Mutating a nanobody against a Vibrionaceae DUF406 protein

The target is a DUF406 domain-containing protein from Vibrionaceae, and the sequence used here may be a single domain of it. The site lies mainly along one helix, which presents acidic, polar and hydrophobic side chains, with a smaller patch near the C-terminus.

Target sequence: MTIEKEEYQVCDACGVSAEMGFIIKENDDTADVKVFANGKDALEIELSNYLALAKEVNANYKVETTPVNADSTELTARIQFECSAEKLIFELRSRSLAK

The binder is a nanobody of 120 residues, which starts as: EVQLVESGGGLVQPGRSLTLSCAASGFTVDVYNMGWYRQAPGKQRELVAAITILGTKLIDSVRGRFTISRDNAKNSIYLQMNSLRPEDTALYYCARGRFTGGGTSVADYWGQGTQVTVSS

Predicted starting complex, target first:
């Protein structure tokens, strides 16, 4: 068996990997993002940079965020891709957005 | 080659309106966060309005007076400026890329700017 790239094989088999769930953890395709700013508008501006990048990786990404309001100082988002390779690409490219 | 070309600036009286346009080339505006910054003499460049994947954002001093919009067919963004005040006088820049809500501009690409002067 050729083990070319674990992330590539998982990506090719995104649907198959989900069917084989005992091998692939659910969050292998999910990236966690935390941003800090004062207030909802500033937090969403920071998050929007990550979501624009996520869209470039896979336009069908899904995102969940913690609720935020005018007094919030942080926001956590979970960005779900279709495979672990997409998650890895997003995490590598998003390093320039951190701190 | 990415280019952003602003237009629509000018000299206007307080209380009047202007529409700024930013024509983009080398990319499609609907894929990126886009926005308007302004720089008054002696001040740092500040974010005025952004159209992001999460919706439009405006700074407090222009909320209710300015509107940002995107026209994908013309590959352009616009800043509608109503009820202009002398303190809105600045060089207005179109920008693409990363924006910060807190101050320092980090956008990837900038236009040349279009001057807006509000004076009696």
């Amino acid at each position: 068996m050729t083990i070319e790239k674990e992330e590539y094989q998982v990506c090719d088999a995104c649907g198959v990997s989900a069917e084989m769930g005992f091998i692939i953890k659910e969050n292998d395709d999910t990236a966690d993002v935390k941003v800090f700013a004062n207030g909802k508008d500033a937090l969403e501006i920071e998050l929007s940079n990550y979501l624009a990048l996520a869209k470039e990786v896979n336009a069908n990404y899904k995102v969940e965020t913690t609720p935020v309001n005018a007094d919030s100082t942080e926001l956590t988002a979970r960005i779900q891709f279709e495979c672990s390779a997409e998650k890895l690409i997003f995490e590598l490219r998003s390093r320039s957005l951190a701190k | 080659e990415v280019q952003l070309v602003e237009s629509g600036g000018g000299l206007v009286q307080p209380g009047r309106s202007l529409t700024l346009s930013c024509a983009a080339s080398g990319f499609t505006v609907d894929v990126y966060n886009m926005g308007w910054y302004r720089q008054a003499p002696g001040k740092q460049r500040e974010l005025v309005a952004a159209i992001t994947i999460l919706g439009t954002k405006l700074i407090d001093s222009v909320r209710g007076r300015f509107t940002i919009s995107r026209d994908n067919a013309k590959n352009s963004i616009y800043l509608q400026m109503n009820s202009l005040r002398p303190e809105d006088t600045a060089l207005y820049y179109c920008a693409r890329g990363r924006f910060t809500g807190g101050g320092t501009s980090v956008a990837d690409y900038w236009g040349q700017g279009t001057q807006v002067t509000v004076s009696s």

All structures and binding outcomes here are computed predictions, with no measured affinity behind them. Residues are numbered sequentially along each chain, not by an antibody scheme.

In the starting model, all three binding loops reach the target. Asn33 in CDR1 hydrogen bonds to target Ser48. In CDR2, Thr52, Ile53 and Leu54 gather around that serine, while Lys57 forms salt bridges with target Asp41 and Glu44. In CDR3, Arg98 and Phe99 meet target Asn49. Each candidate is made from the running best, initially this design, and compared with it.

The first candidate combines T52Y in CDR2 with R98M, T100K and G101L in CDR3, and is predicted to destabilize the complex greatly. In the starting design, Arg98 rests against target Asn49 and Leu97 and hydrogen bonds to the backbone of target Ser96 and Leu97. A methionine side chain cannot donate those bonds, and the other mutations add bulk near the helix. Either could matter, but the candidate has no reliable pose, and no single mutation can be blamed.

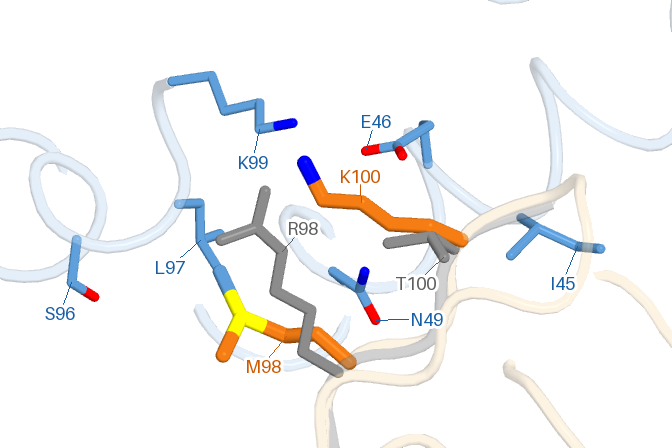
R98M and T100K near target Ile45, Glu46, Asn49, Ser96 and Leu97, with old side chains gray, new ones orange and target residues blue. These views use one predicted model apiece and draw its polar contacts as dashes; the text counts only contacts that most of the models share.

With I53M and L54G in CDR2 and R98G and F99M in CDR3, computed binding goes down sharply. Ile53 and Leu54 normally cover the hydrophobic surface around target Leu51. The glycines remove the side chains of both Leu54 and Arg98 and may loosen their loops. That is a plausible cost, although the new contacts cannot be placed with confidence.

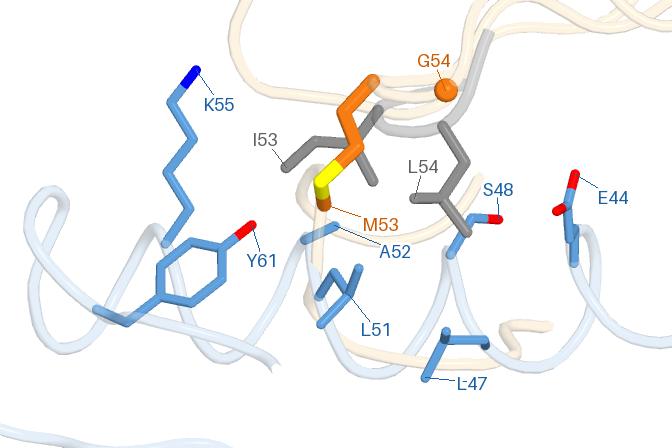
I53M and L54G laid onto the earlier pose, near target Glu44, Leu47, Ser48, Leu51 and Lys55.

A candidate carrying G55K and K57I in CDR2 and G97A and T100S in CDR3 comes out behind in the prediction. Of the replaced residues, only Lys57 has substantial contacts, pairing with target Asp41 and Glu44 and lying against target Ile45. Isoleucine has no charge to offer the acids. The pose is uncertain, so whether the binder's new Lys55 makes up any of that loss is unknown.

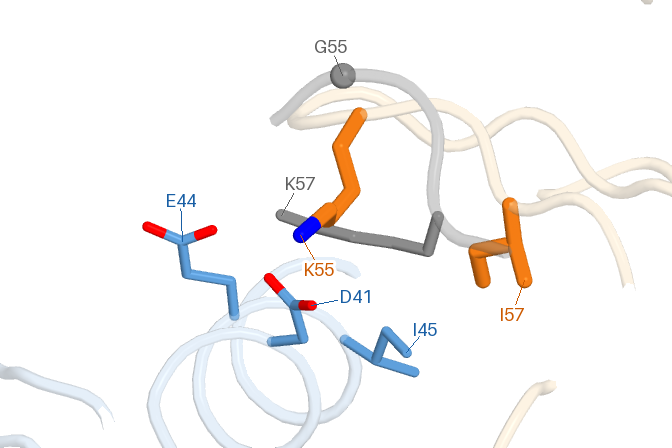
K57I and G55K beside target Asp41, Glu44 and Ile45.

The single CDR1 mutation N33S is predicted to impair binding severely. Asn33 hydrogen bonds to both the side chain and the backbone of target Ser48. Serine is also polar, but it is shorter and has a hydroxyl in place of the amide, so it probably cannot span the same gap. No dependable bound arrangement emerges.

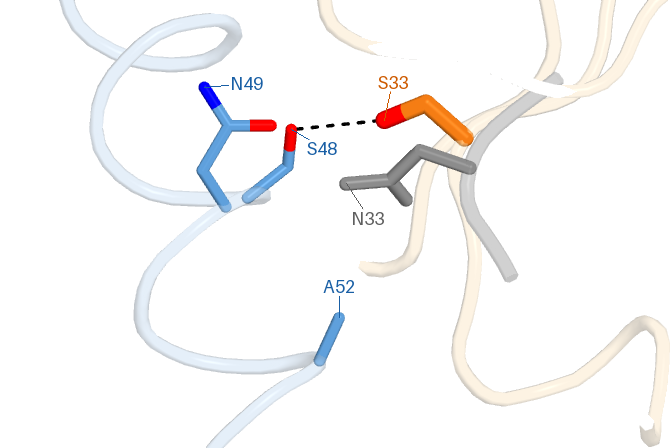
N33S beside target Ser48, Asn49 and Ala52.

F99H, in CDR3, comes out far behind in the prediction. Phe99 hydrogen bonds to target Asn49 through its backbone, which histidine could do equally well, so the contacts do not explain the result. The larger, less polar phenyl ring may help to shape the loop, but without a settled pose this remains a guess.

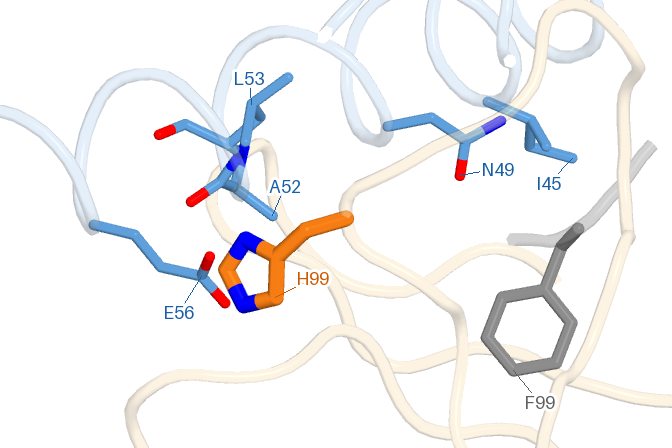
F99H superimposed on the earlier pose, with target Ile45, Asn49, Ala52, Leu53 and Glu56.

Next comes T52Q in CDR2, and computed binding goes down steeply. Thr52 sits directly against target Ser48, in the middle of the interface. The glutamine variant cannot be positioned reliably, and a likely reason is that its longer side chain has too little room. The tyrosine tried here earlier fits that reading, though it came with other mutations.

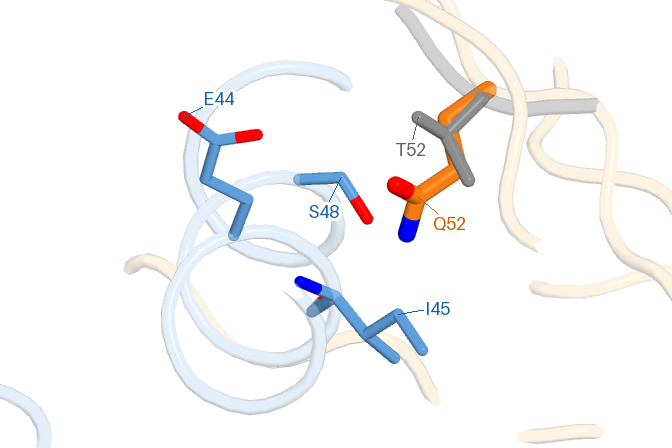
T52Q laid onto the earlier pose, near target Glu44, Ile45 and Ser48.

N33T is predicted to destabilize the complex strongly. Like serine, threonine replaces the amide that engages target Ser48 with a shorter side chain bearing a hydroxyl, and again the binding mode is unresolved. Together the two results suggest that this CDR1 position depends on the reach and geometry of asparagine as well as its polarity.

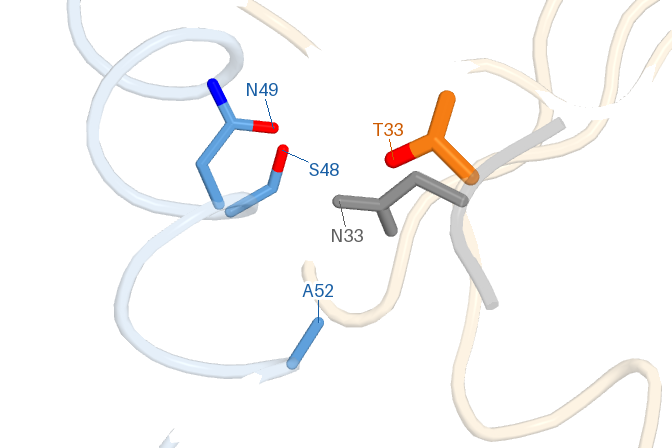
N33T with target Ser48, Asn49 and Ala52.

The CDR2 mutation L54H is predicted to impair binding by a wide margin. Leu54 lies against target Glu44, Leu47, Ser48 and Leu51, across successive turns of the helix. A flat, polar imidazole presumably matches the target's leucines less well than an aliphatic side chain does, though the model gives it no trustworthy placement.

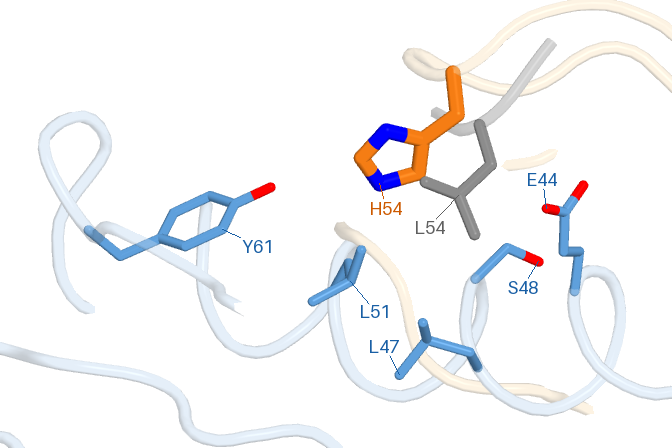
L54H superimposed on the earlier pose, near target Glu44, Leu47, Ser48 and Leu51.

At the neighboring position, I53L comes out behind in the prediction. Ile53 touches target Ser48, Leu51 and Lys55, while the contacts of leucine remain uncertain. The two residues have the same size and similar hydrophobicity but branch at different carbons, which suggests that shape matters here in the present loop.

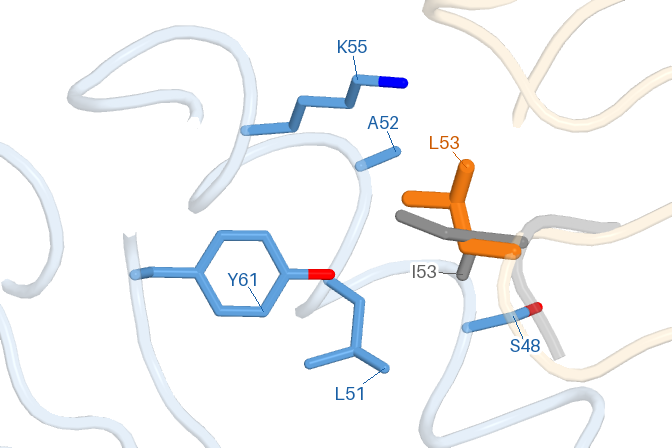
I53L beside target Ser48, Leu51, Ala52 and Lys55.

With K57S in CDR2, computed binding goes down. Serine lacks both the positive charge that pairs with target Asp41 and Glu44 and the long stem that leans on target Ile45. Either loss could account for the poorly defined complex. The starting design is still the running best.

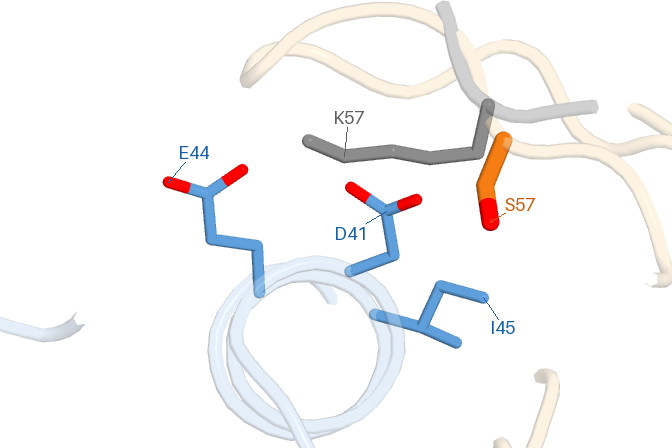
K57S near target Asp41, Glu44 and Ile45.

G102N, in CDR3, is predicted to improve binding and is carried forward. Neither the glycine nor the asparagine holds a consistent contact with the target at this stage, so direct contacts do not explain the gain. One possibility is that replacing a glycine in a glycine-rich stretch restricts the loop's motion.

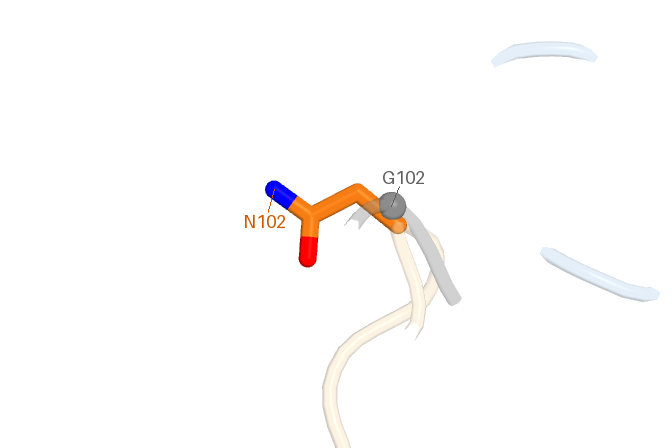
G102N, with no target residue near enough to draw.

Adding K57Y in CDR2 together with G97A, T100S and T104G in CDR3 is predicted to destabilize the complex. Tyr57 still touches target Asp41 and Ile45 and hydrogen bonds to target Glu44, but the salt bridges are gone. Ser100 gains a hydrogen bond to target Glu46, and Asn33 gains one to target Asn49, while Ala97 and Gly104 make no lasting contact. Arg98 loses its contact with target Asn49 and its bond to target Ser96. The losses apparently outweigh the new bonds, and the G102N design remains the running best.

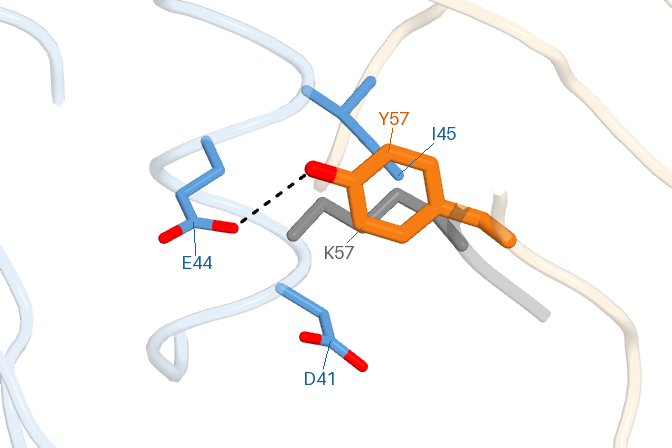
K57Y beside target Asp41, Glu44 and Ile45.

T100S on its own comes out ahead in the prediction and joins G102N in the running best. Threonine and serine both only graze target Ile45 and Glu46, so the contacts offer no clear cause. Dropping a methyl group while keeping the hydroxyl may ease the fit of CDR3. This mutation also appears in two discarded combinations, showing how a group can hide a useful member.

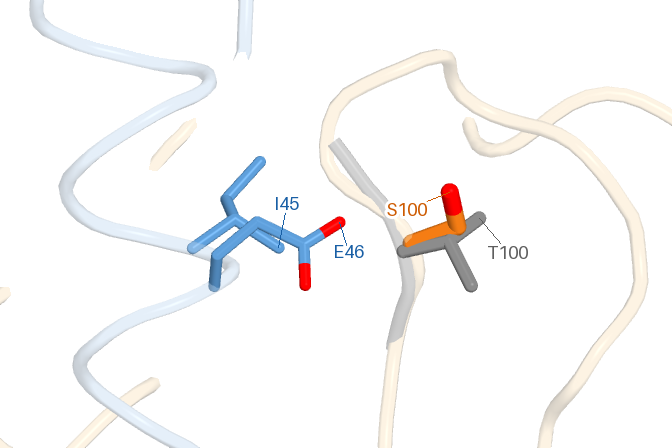
T100S near target Ile45 and Glu46.

When K57I is made alone, computed binding goes down sharply. Isoleucine could in principle rest on target Ile45, but it cannot pair with target Asp41 and Glu44, and no convincing pose results. Along with the serine and tyrosine variants, this suggests that the acidic patch needs a positive partner in CDR2.

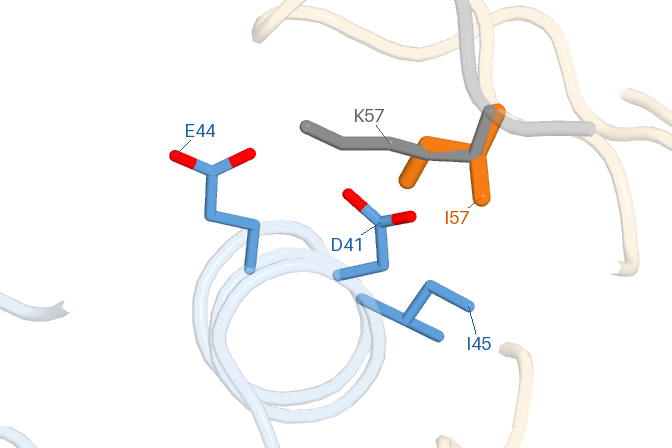
K57I with target Asp41, Glu44 and Ile45.

I53R, also in CDR2, is predicted to impair binding greatly. In the running best, Ile53 lies against target Leu51, Ala52 and Lys55. Arginine would bring a positive charge close to that lysine, so uncompensated repulsion is a reasonable inference, although its actual placement is uncertain.

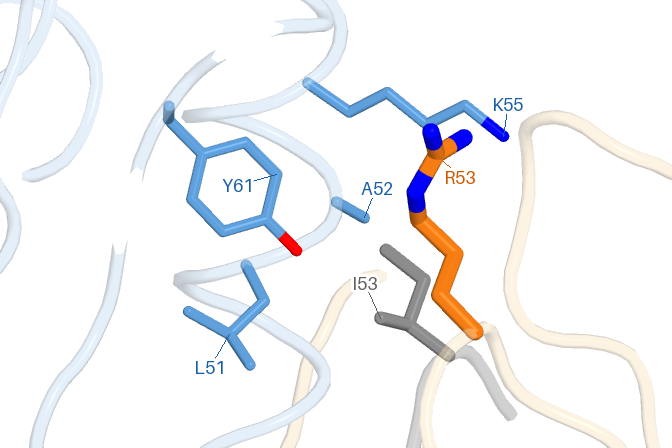
I53R laid onto the earlier pose, near target Leu51, Ala52, Lys55 and Tyr61.

The CDR2 mutation T56I is predicted to stabilize the complex, and it is kept alongside T100S and G102N. Position 56 has no persistent contact with the target before or after, leaving the gain unexplained. Isoleucine keeps the branched shape of threonine while losing the hydroxyl, and might alter packing within the nanobody.

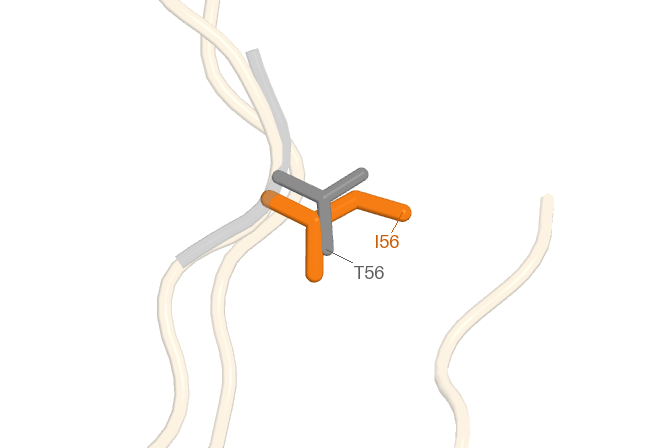
T56I, with no target residue within drawing distance.

Tried again with Ile56 in place, I53R comes out far behind in the prediction. It gives up the fit of isoleucine against target Ser48, Leu51 and Lys55, and no well-defined pose replaces it. The change at position 56 evidently does not suffice to accommodate arginine.

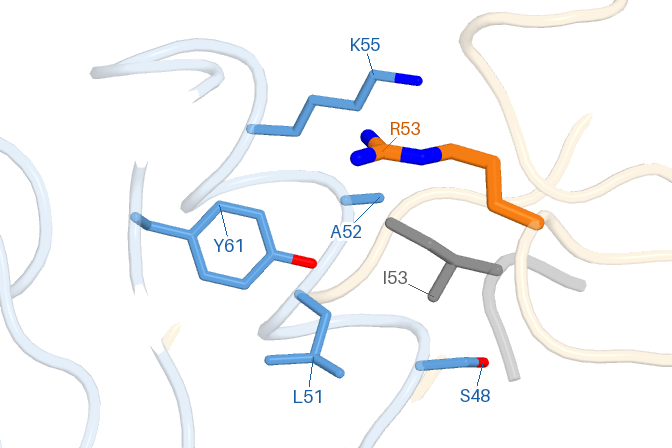
I53R superimposed on the earlier pose, with target Ser48, Leu51, Ala52 and Lys55.

A candidate combining F27W and T28D in CDR1 with I53R and G55K in CDR2 is predicted to improve binding and becomes the running best. Where Gly55 had no regular contact, binder Lys55 forms salt bridges with target Asp41 and Glu44. Arg53 lies against target Ser48, Leu51 and Ala52, and its backbone hydrogen bonds to that serine, though its charge sits close to target Lys55.

Positions 27 and 28 still make no steady contact, but nearby Asp30 gains a salt bridge with target Lys55, and Val31 and Tyr32 settle against target Glu56. In exchange, Asn33 loses its bond to the side chain of target Ser48, Leu54 stops resting on that serine, and Lys57 stops resting on target Asp41. The new salt bridges may offset the cost of arginine, but no variant isolates the source of the gain.

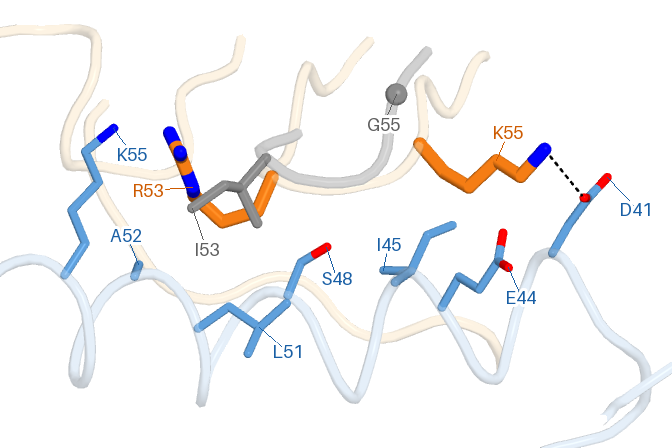
I53R and G55K near target Asp41, Glu44, Ser48, Leu51, Ala52 and Lys55.

This candidate is the overall best, and it comes out far ahead of the starting design in the prediction, with a confidently modelled interface. It carries F27W, T28D, I53R, G55K, T56I, T100S and G102N.

Final sequence: EVQLVESGGGLVQPGRSLTLSCAASGWDVDVYNMGWYRQAPGKQRELVAAITRLKIKLIDSVRGRFTISRDNAKNSIYLQMNSLRPEDTALYYCARGRFSGNGTSVADYWGQGTQVTVSS

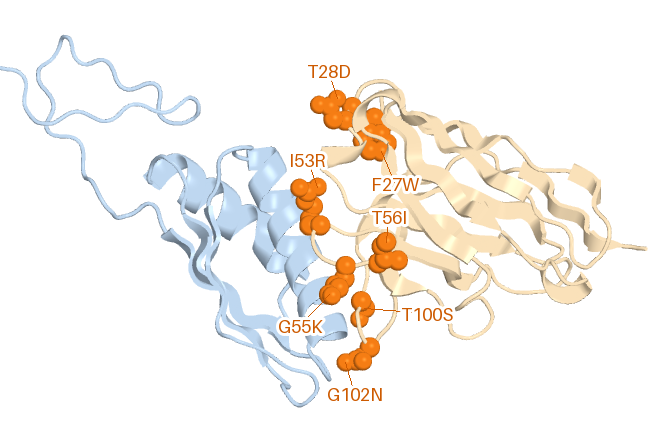
The whole final complex, with the target pale blue, the binder pale orange and the side chains that differ from the start as orange spheres.

At the center of this site, the predictions favor a close fit around target Ser48, Asn49 and Leu51. The binder supplies it with an amide at Asn33, a compact side chain at Thr52 and an aliphatic one at Leu54. Phe99 is favored over histidine, and Arg98 seems worth keeping against target Leu97, although it is never mutated alone.

Toward the edges, the predictions favor complementary charge and small polar groups. Target Asp41 and Glu44 call for a CDR2 lysine, a role that passes from binder Lys57 to binder Lys55 in the final model, while target Lys55 pairs with binder Asp30. In that model, Ser100 hydrogen bonds to target Glu46 and Asn102 to the backbone of target Asn38. Isoleucine is favored at binder position 56, without touching the target.

The changes predicted to be worth avoiding in the binder are shortening Asn33, enlarging Thr52, making Leu54 polar, leaving the acidic patch without a lysine, and replacing Ile53 in isolation. Arginine at that position comes out ahead only together with other mutations in CDR1 and CDR2.